# Designing a Binder for Uroporphyrin-III C-methyltransferase

The target is uroporphyrin-III C-methyltransferase from Alphaproteobacteria, possibly one domain of it.

Target sequence: MPPARPPIPDTPGERIRVKRIYRAARVSDGKRILVDRLWPRGVAKDRARLFDWCKDIAPSDTLRHWFHANPDQWQDFSTRYRAELATREDLVCELAGYAQGDVVTLLYASKDEEHNNAVVLRDCLRRWLEREGKNDRPT
Starting binder sequence: QERELTEESKRVLLRFLRFFVRMERKARRGELSEEERERFEKRRRRFPRGFPPRFQEFMRRALEELRRR

Every structure, contact and binding outcome below was computed from models, not measured, so each statement about binding is a prediction.

## Aromatic residues on helices 1 and 3

Trial 1 combined F16->A on binder helix 1 with F55->W on binder helix 3. The F16->A/F55->W variant was predicted to be less able to bind the target, so the starting design remained the parent sequence. F16 had lain against target C93 and E94; the much smaller A16 reached only C93. W55 kept F55's contacts with target Q100 and G101. Lost nonpolar surface at position 16 may have contributed, but the two mutations were not separated.

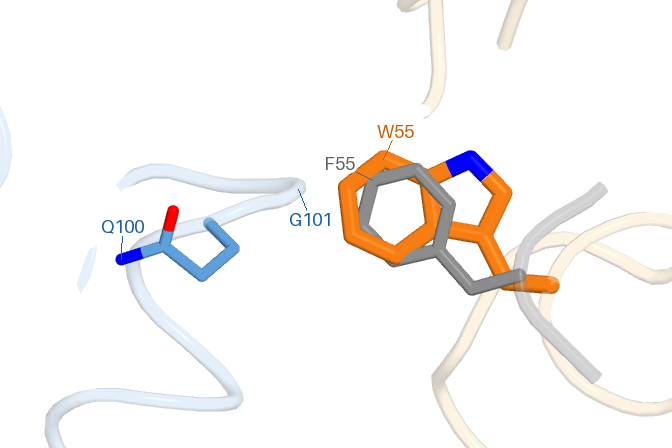
F55->W beside target Q100 and G101, with the old side chain in gray, the new one in orange and the target's residues in blue. Here and below, any dashes link polar atoms that lie close in one sampled model; the text counts only contacts that most of the models share.

## Helix 2 beside D90 and E94

Trial 2 made a single mutation on binder helix 2, R43->H. The predicted change in binding was a decrease, and the parent sequence stayed as it was. R43 had formed salt bridges with target D90 and E94. H43 kept contact with E94 through a hydrogen bond, but lost both salt bridges. Elsewhere, binder R39 lost its salt bridge with target D56, while R3 gained a hydrogen bond to the backbone of Q100. With contacts both gained and lost, the model does not settle the cause.

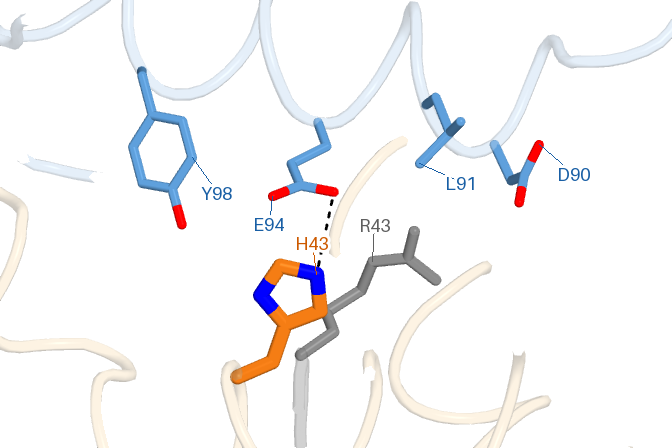
R43->H on binder helix 2, shown with target D90, L91, E94 and Y98.

## The N-terminal loop and helix 1

Trial 3 changed the loop ahead of binder helix 1 with R3->P. With this mutation, the complex was predicted to be more stable, and R3->P was carried forward into the parent sequence. R3 had made no lasting contact with the target, whereas P3 rested against target I8, R15 and G101. A plausible reason is that the compact, nonpolar proline added contact where the charged arginine had supplied none.

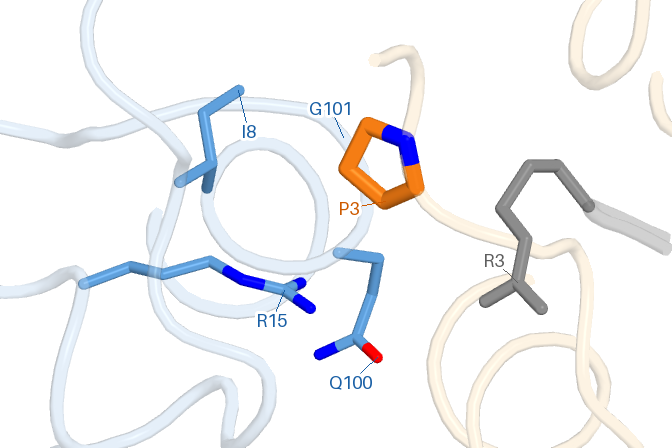
R3->P, with the old binder laid onto the new pose, near target I8, R15, Q100 and G101.

Trial 4 paired E7->P with F19->V, both on binder helix 1. The E7->P/F19->V variant was predicted to be better able to bind the target, and both mutations joined R3->P in the parent sequence. Position 7 had no lasting target contact before or after. F19 had touched target E89, D90 and C93; the smaller V19 kept E89 and D90 but gave up C93. Nearby, binder R22 gained a salt bridge with E89, and M23 came against D90. These new contacts may have outweighed the lost one, though the gain cannot be assigned to either mutation.

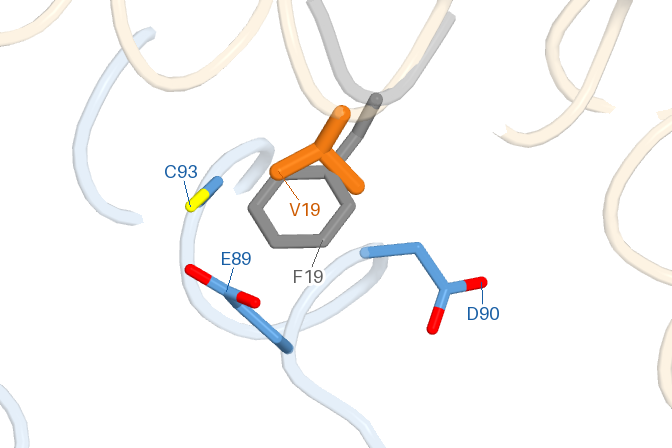
F19->V on binder helix 1, beside target E89, D90 and C93.

Trial 5 placed E8->L and S9->Q together on binder helix 1. The predicted change in binding was a decrease, and neither mutation was kept. E8 had sat against target G133, while L8 moved to E132. S9 had hydrogen-bonded to target Q100; Q9 bonded to that residue's backbone instead. Binder P3 also lost its contact with G101. The bulkier Q9 may have disturbed this neighborhood, but the pair left the two effects entangled.

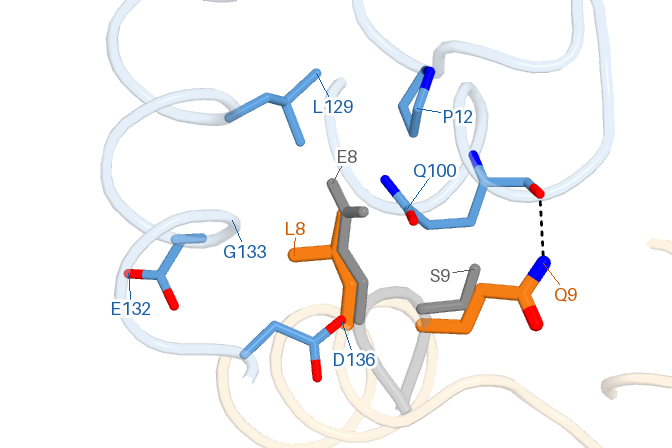
E8->L and S9->Q on binder helix 1, with target P12, Q100, L129, E132, G133 and D136.

## Helix 2 and the loop beside G97 and Y98

Trial 6 joined R43->M on binder helix 2 to F51->Y in the following loop. With both mutations, the complex was predicted to be about as stable as before, and the parent sequence did not change. M43 kept R43's contacts with target D90 and E94 but lost the salt bridge with D90. Y51 retained F51's contacts with G97 and Y98, consistent with one aromatic ring replacing another. Binder K42 exchanged a salt bridge with D52 for one with D56.

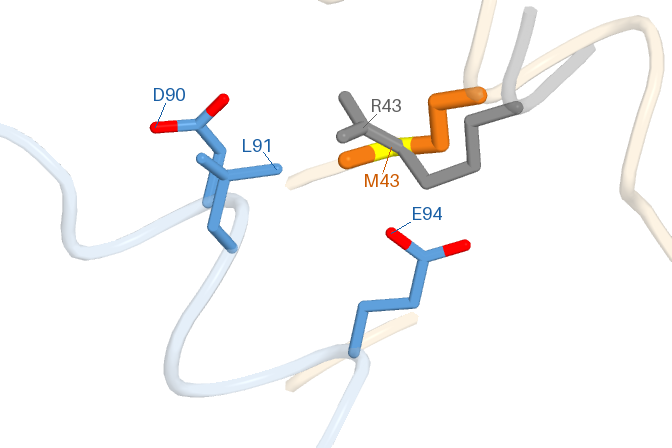
R43->M on binder helix 2, facing target D90, L91 and E94.

Trial 7 combined V19->A on binder helix 1 with R43->S on helix 2. The V19->A/R43->S variant was predicted to be about as able to bind the target, and it was not carried forward. A19 still touched target D90 but no longer E89. S43 lost the salt bridge with D90 and formed a hydrogen bond with E94. Binder R39 gained contacts with T87 and R88, which may have offset some of the losses.

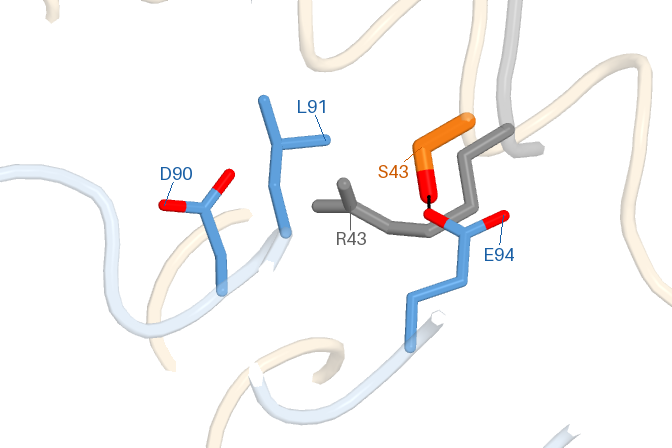
R43->S on binder helix 2, with target D90, L91 and E94.

Trial 8 paired E8->Y on binder helix 1 with G50->W in the loop after helix 2. The predicted change in binding was a decrease, and the parent sequence stood. Y8 touched target P12, E132 and G133 and hydrogen-bonded to the backbone of L129. W50 kept the binder-backbone hydrogen bond to K31 and added contacts with target F51 and Y98. Meanwhile, binder F16 left C93 for G97 and Y98, and V12 lost L129. The two bulky residues may have shifted helix 1, but the contacts do not show which one mattered.

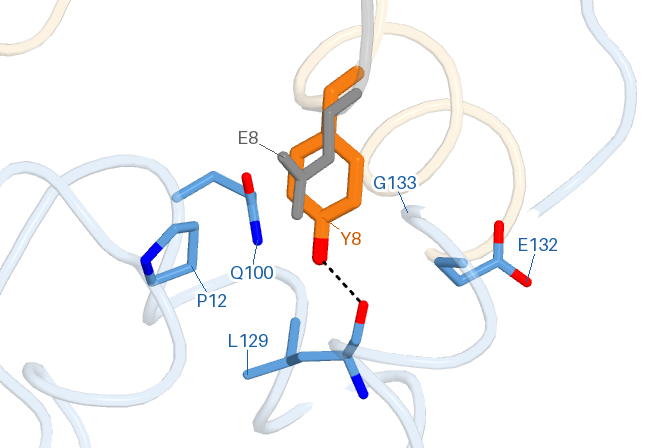
E8->Y on binder helix 1, near target P12, Q100, L129, E132 and G133.

## Helix 1 against Q100

Trial 9 tested S9->Q alone. With this mutation, the complex was predicted to be less stable, and S9 was retained. S9 had rested against target Q100 and hydrogen-bonded to it; Q9 made only a hydrogen bond to the Q100 backbone. Binder P3 again lost its contact with G101. The longer side chain probably fit this close spot less well, and here no second mutation clouded the result.

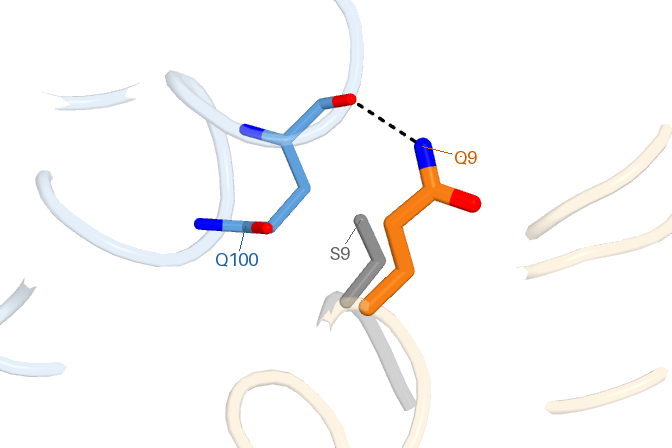
S9->Q on binder helix 1, beside target Q100.

## Helix 2 and its following loop

Trial 10 placed R43->N and R46->F together on binder helix 2. The R43->N/R46->F variant was predicted to be less able to bind the target, and the parent sequence was unchanged. N43 replaced a salt bridge with D90 by hydrogen bonds to E94 and Y98. R46 had formed salt bridges with target D52 and E94 and a hydrogen bond to Y98; F46 lay against K31, F51 and Y98 instead. Losing R46's positive charge beside two acids is a likely contributor, though the mutations were not tested apart.

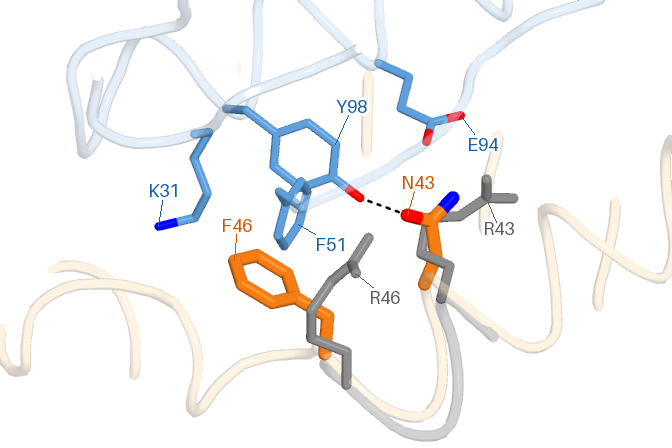
R46->F and R43->N, with the old binder laid onto the new pose, near target K31, F51, E94 and Y98.

Trial 11 made one mutation in the loop before binder helix 3, P52->L. The predicted change in binding was essentially none, and P52 stayed. Both residues rested against target G101, so one nonpolar side chain appeared able to stand in for the other. Binder K42 traded its salt bridge with D52 for one with D56, and R46 lost its salt bridge with E94.

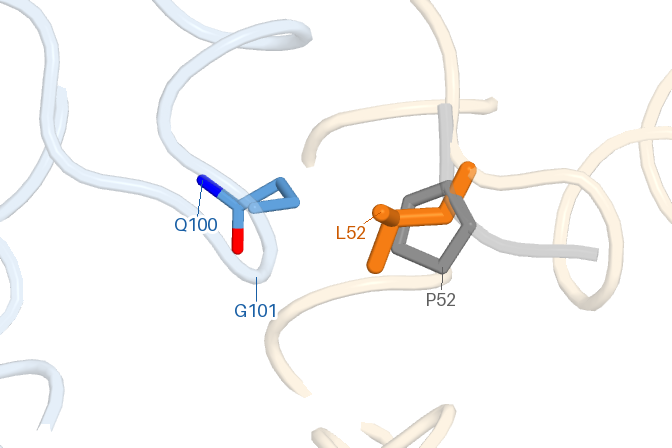
P52->L in the binder loop, with target Q100 and G101.

Trial 12 combined R43->W on binder helix 2 with F51->K in the loop. With both mutations, the complex was predicted to be far less stable, and neither was carried forward. W43 kept contact with target E94 but lost D90. K51 hydrogen-bonded to the backbone of G97, Y98 and Q100, yet it replaced an aromatic ring with a positive charge near target K31. Repulsion between the two lysines may have contributed, but the large drop belongs to the pair.

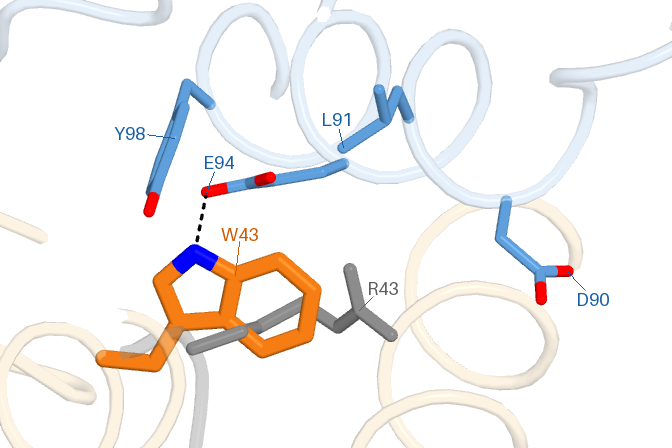
R43->W on binder helix 2, with target D90, L91, E94 and Y98.

## Across helices 1 and 2

Trial 13 placed L13->Y on binder helix 1 and R39->Y on helix 2. The L13->Y/R39->Y variant was predicted to be much less able to bind the target, and the parent sequence remained in place. Y13 kept target G97 and Q100 and added a hydrogen bond to the G97 backbone. Y39 held D56 and L91 and gained C54 and a hydrogen bond to D52, but lost R39's salt bridge with D90. Removing that positive charge may have hurt, although the contacts do not fully explain so large a drop.

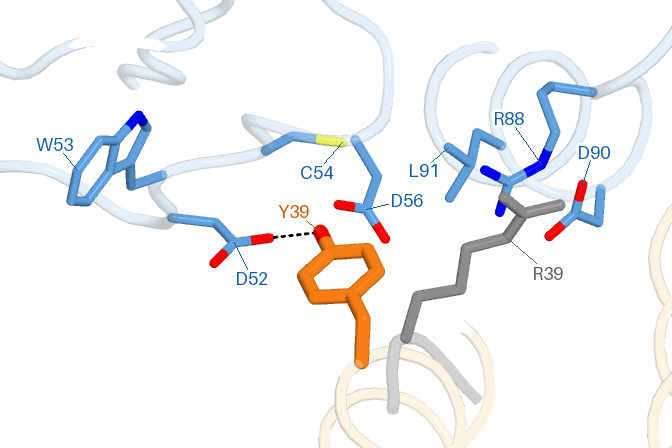
R39->Y on binder helix 2, with target D52, W53, C54, D56, R88, D90 and L91.

Trial 14 paired R22->E on binder helix 1 with F51->V in the loop. The predicted change in binding was a decrease, and both original residues were kept. R22 had formed a salt bridge with target E89; the acidic E22 made no lasting contact. V51 only grazed G97 and Y98, which F51 had covered. Lost charge attraction and lost nonpolar surface may both have counted, but their shares are unknown.

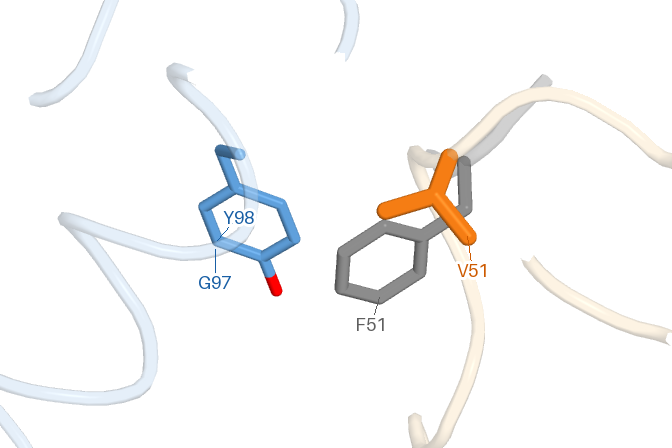
F51->V in the binder loop, beside target G97 and Y98.

Trial 15 tested R15->Y on binder helix 1. With this mutation, the complex was predicted to be about as stable as before, and R15 stayed. R15 had formed salt bridges with target E89 and E132 and lain against W128. Y15 gave these up for a hydrogen bond to E89 and contacts with E89, C93, W128 and E132. The broader contact may have compensated for the lost charge.

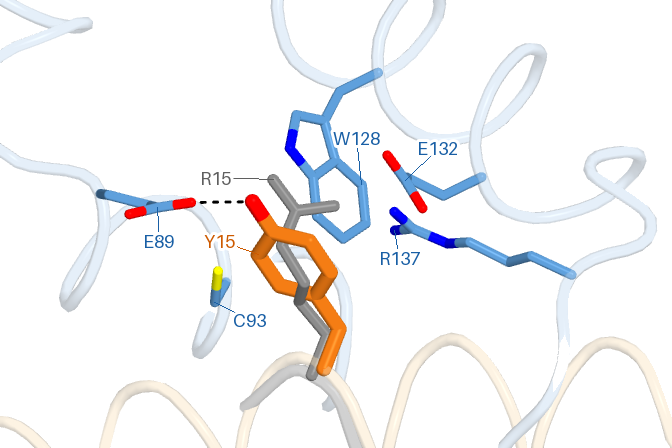
R15->Y on binder helix 1, with target E89, C93, W128, E132 and R137.

Trial 16 tested R49->M in the loop after binder helix 2. The R49->M variant was predicted to be about as able to bind the target, and it was not carried forward. R49 had made only slight contact with target F51 and Y98, and M49 just reached Y98. Such a marginal position plausibly had little influence, even though binder R46 lost its links to E94 and Y98 in this model.

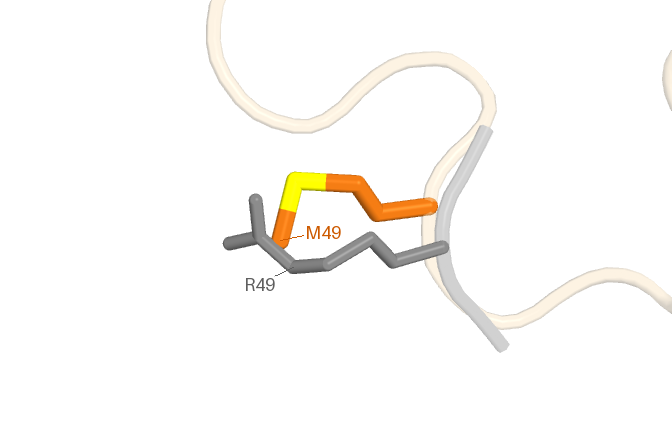
R49->M in the binder loop, where no target residue is close enough to be drawn.

## The final design

The best design overall was the variant from trial 4, which carried R3->P, E7->P and F19->V. It was predicted to bind better than the starting design.

Final binder sequence: QEPELTPESKRVLLRFLRVFVRMERKARRGELSEEERERFEKRRRRFPRGFPPRFQEFMRRALEELRRR

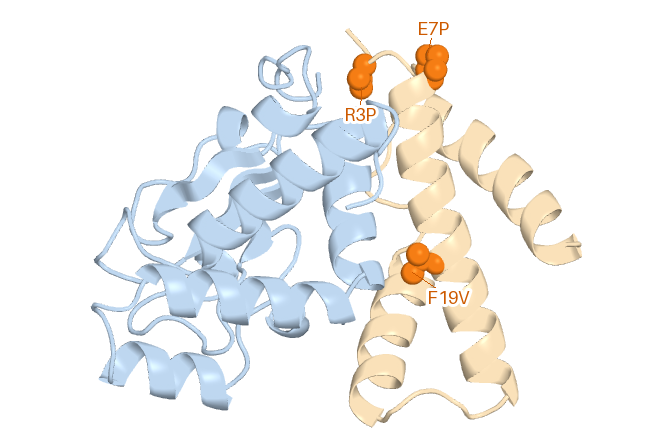
The whole final complex, with the target in pale blue, the binder in pale orange and the side chains that differ from the start as orange spheres.

## What this target wants from a binder

The predictions favor a helix 1 that sets nonpolar side chains against target C93, A96, G97, W128 and L129, with V12, L13 and F16 in those places. Position 9 favors a small polar residue: S9->Q was predicted to be worse both alone and in a pair. Position 3 favors proline over arginine, and valine at 19 was part of an improved pair.

Target D52, D56, E89, D90 and E94 form an acidic stretch that suits positive side chains. R22, R39 and R46 are best kept, though each was replaced only alongside another mutation. Position 43 is less clear: histidine alone was predicted to be worse, yet methionine and serine were tolerated in pairs. Charge there seems helpful at most, not essential. R15 can apparently give way to tyrosine.

In the loop, position 51 favors an aromatic residue against target G97 and Y98; the pairs containing valine or lysine there were both predicted to be worse. Positions 49 and 52 look more permissive. The predictions advise against crowding S9, adding positive charge near target K31, or trading helix 2's arginines for uncharged aromatics. New contacts alone are a poor guide, since several variants gained them and were still predicted to bind less well.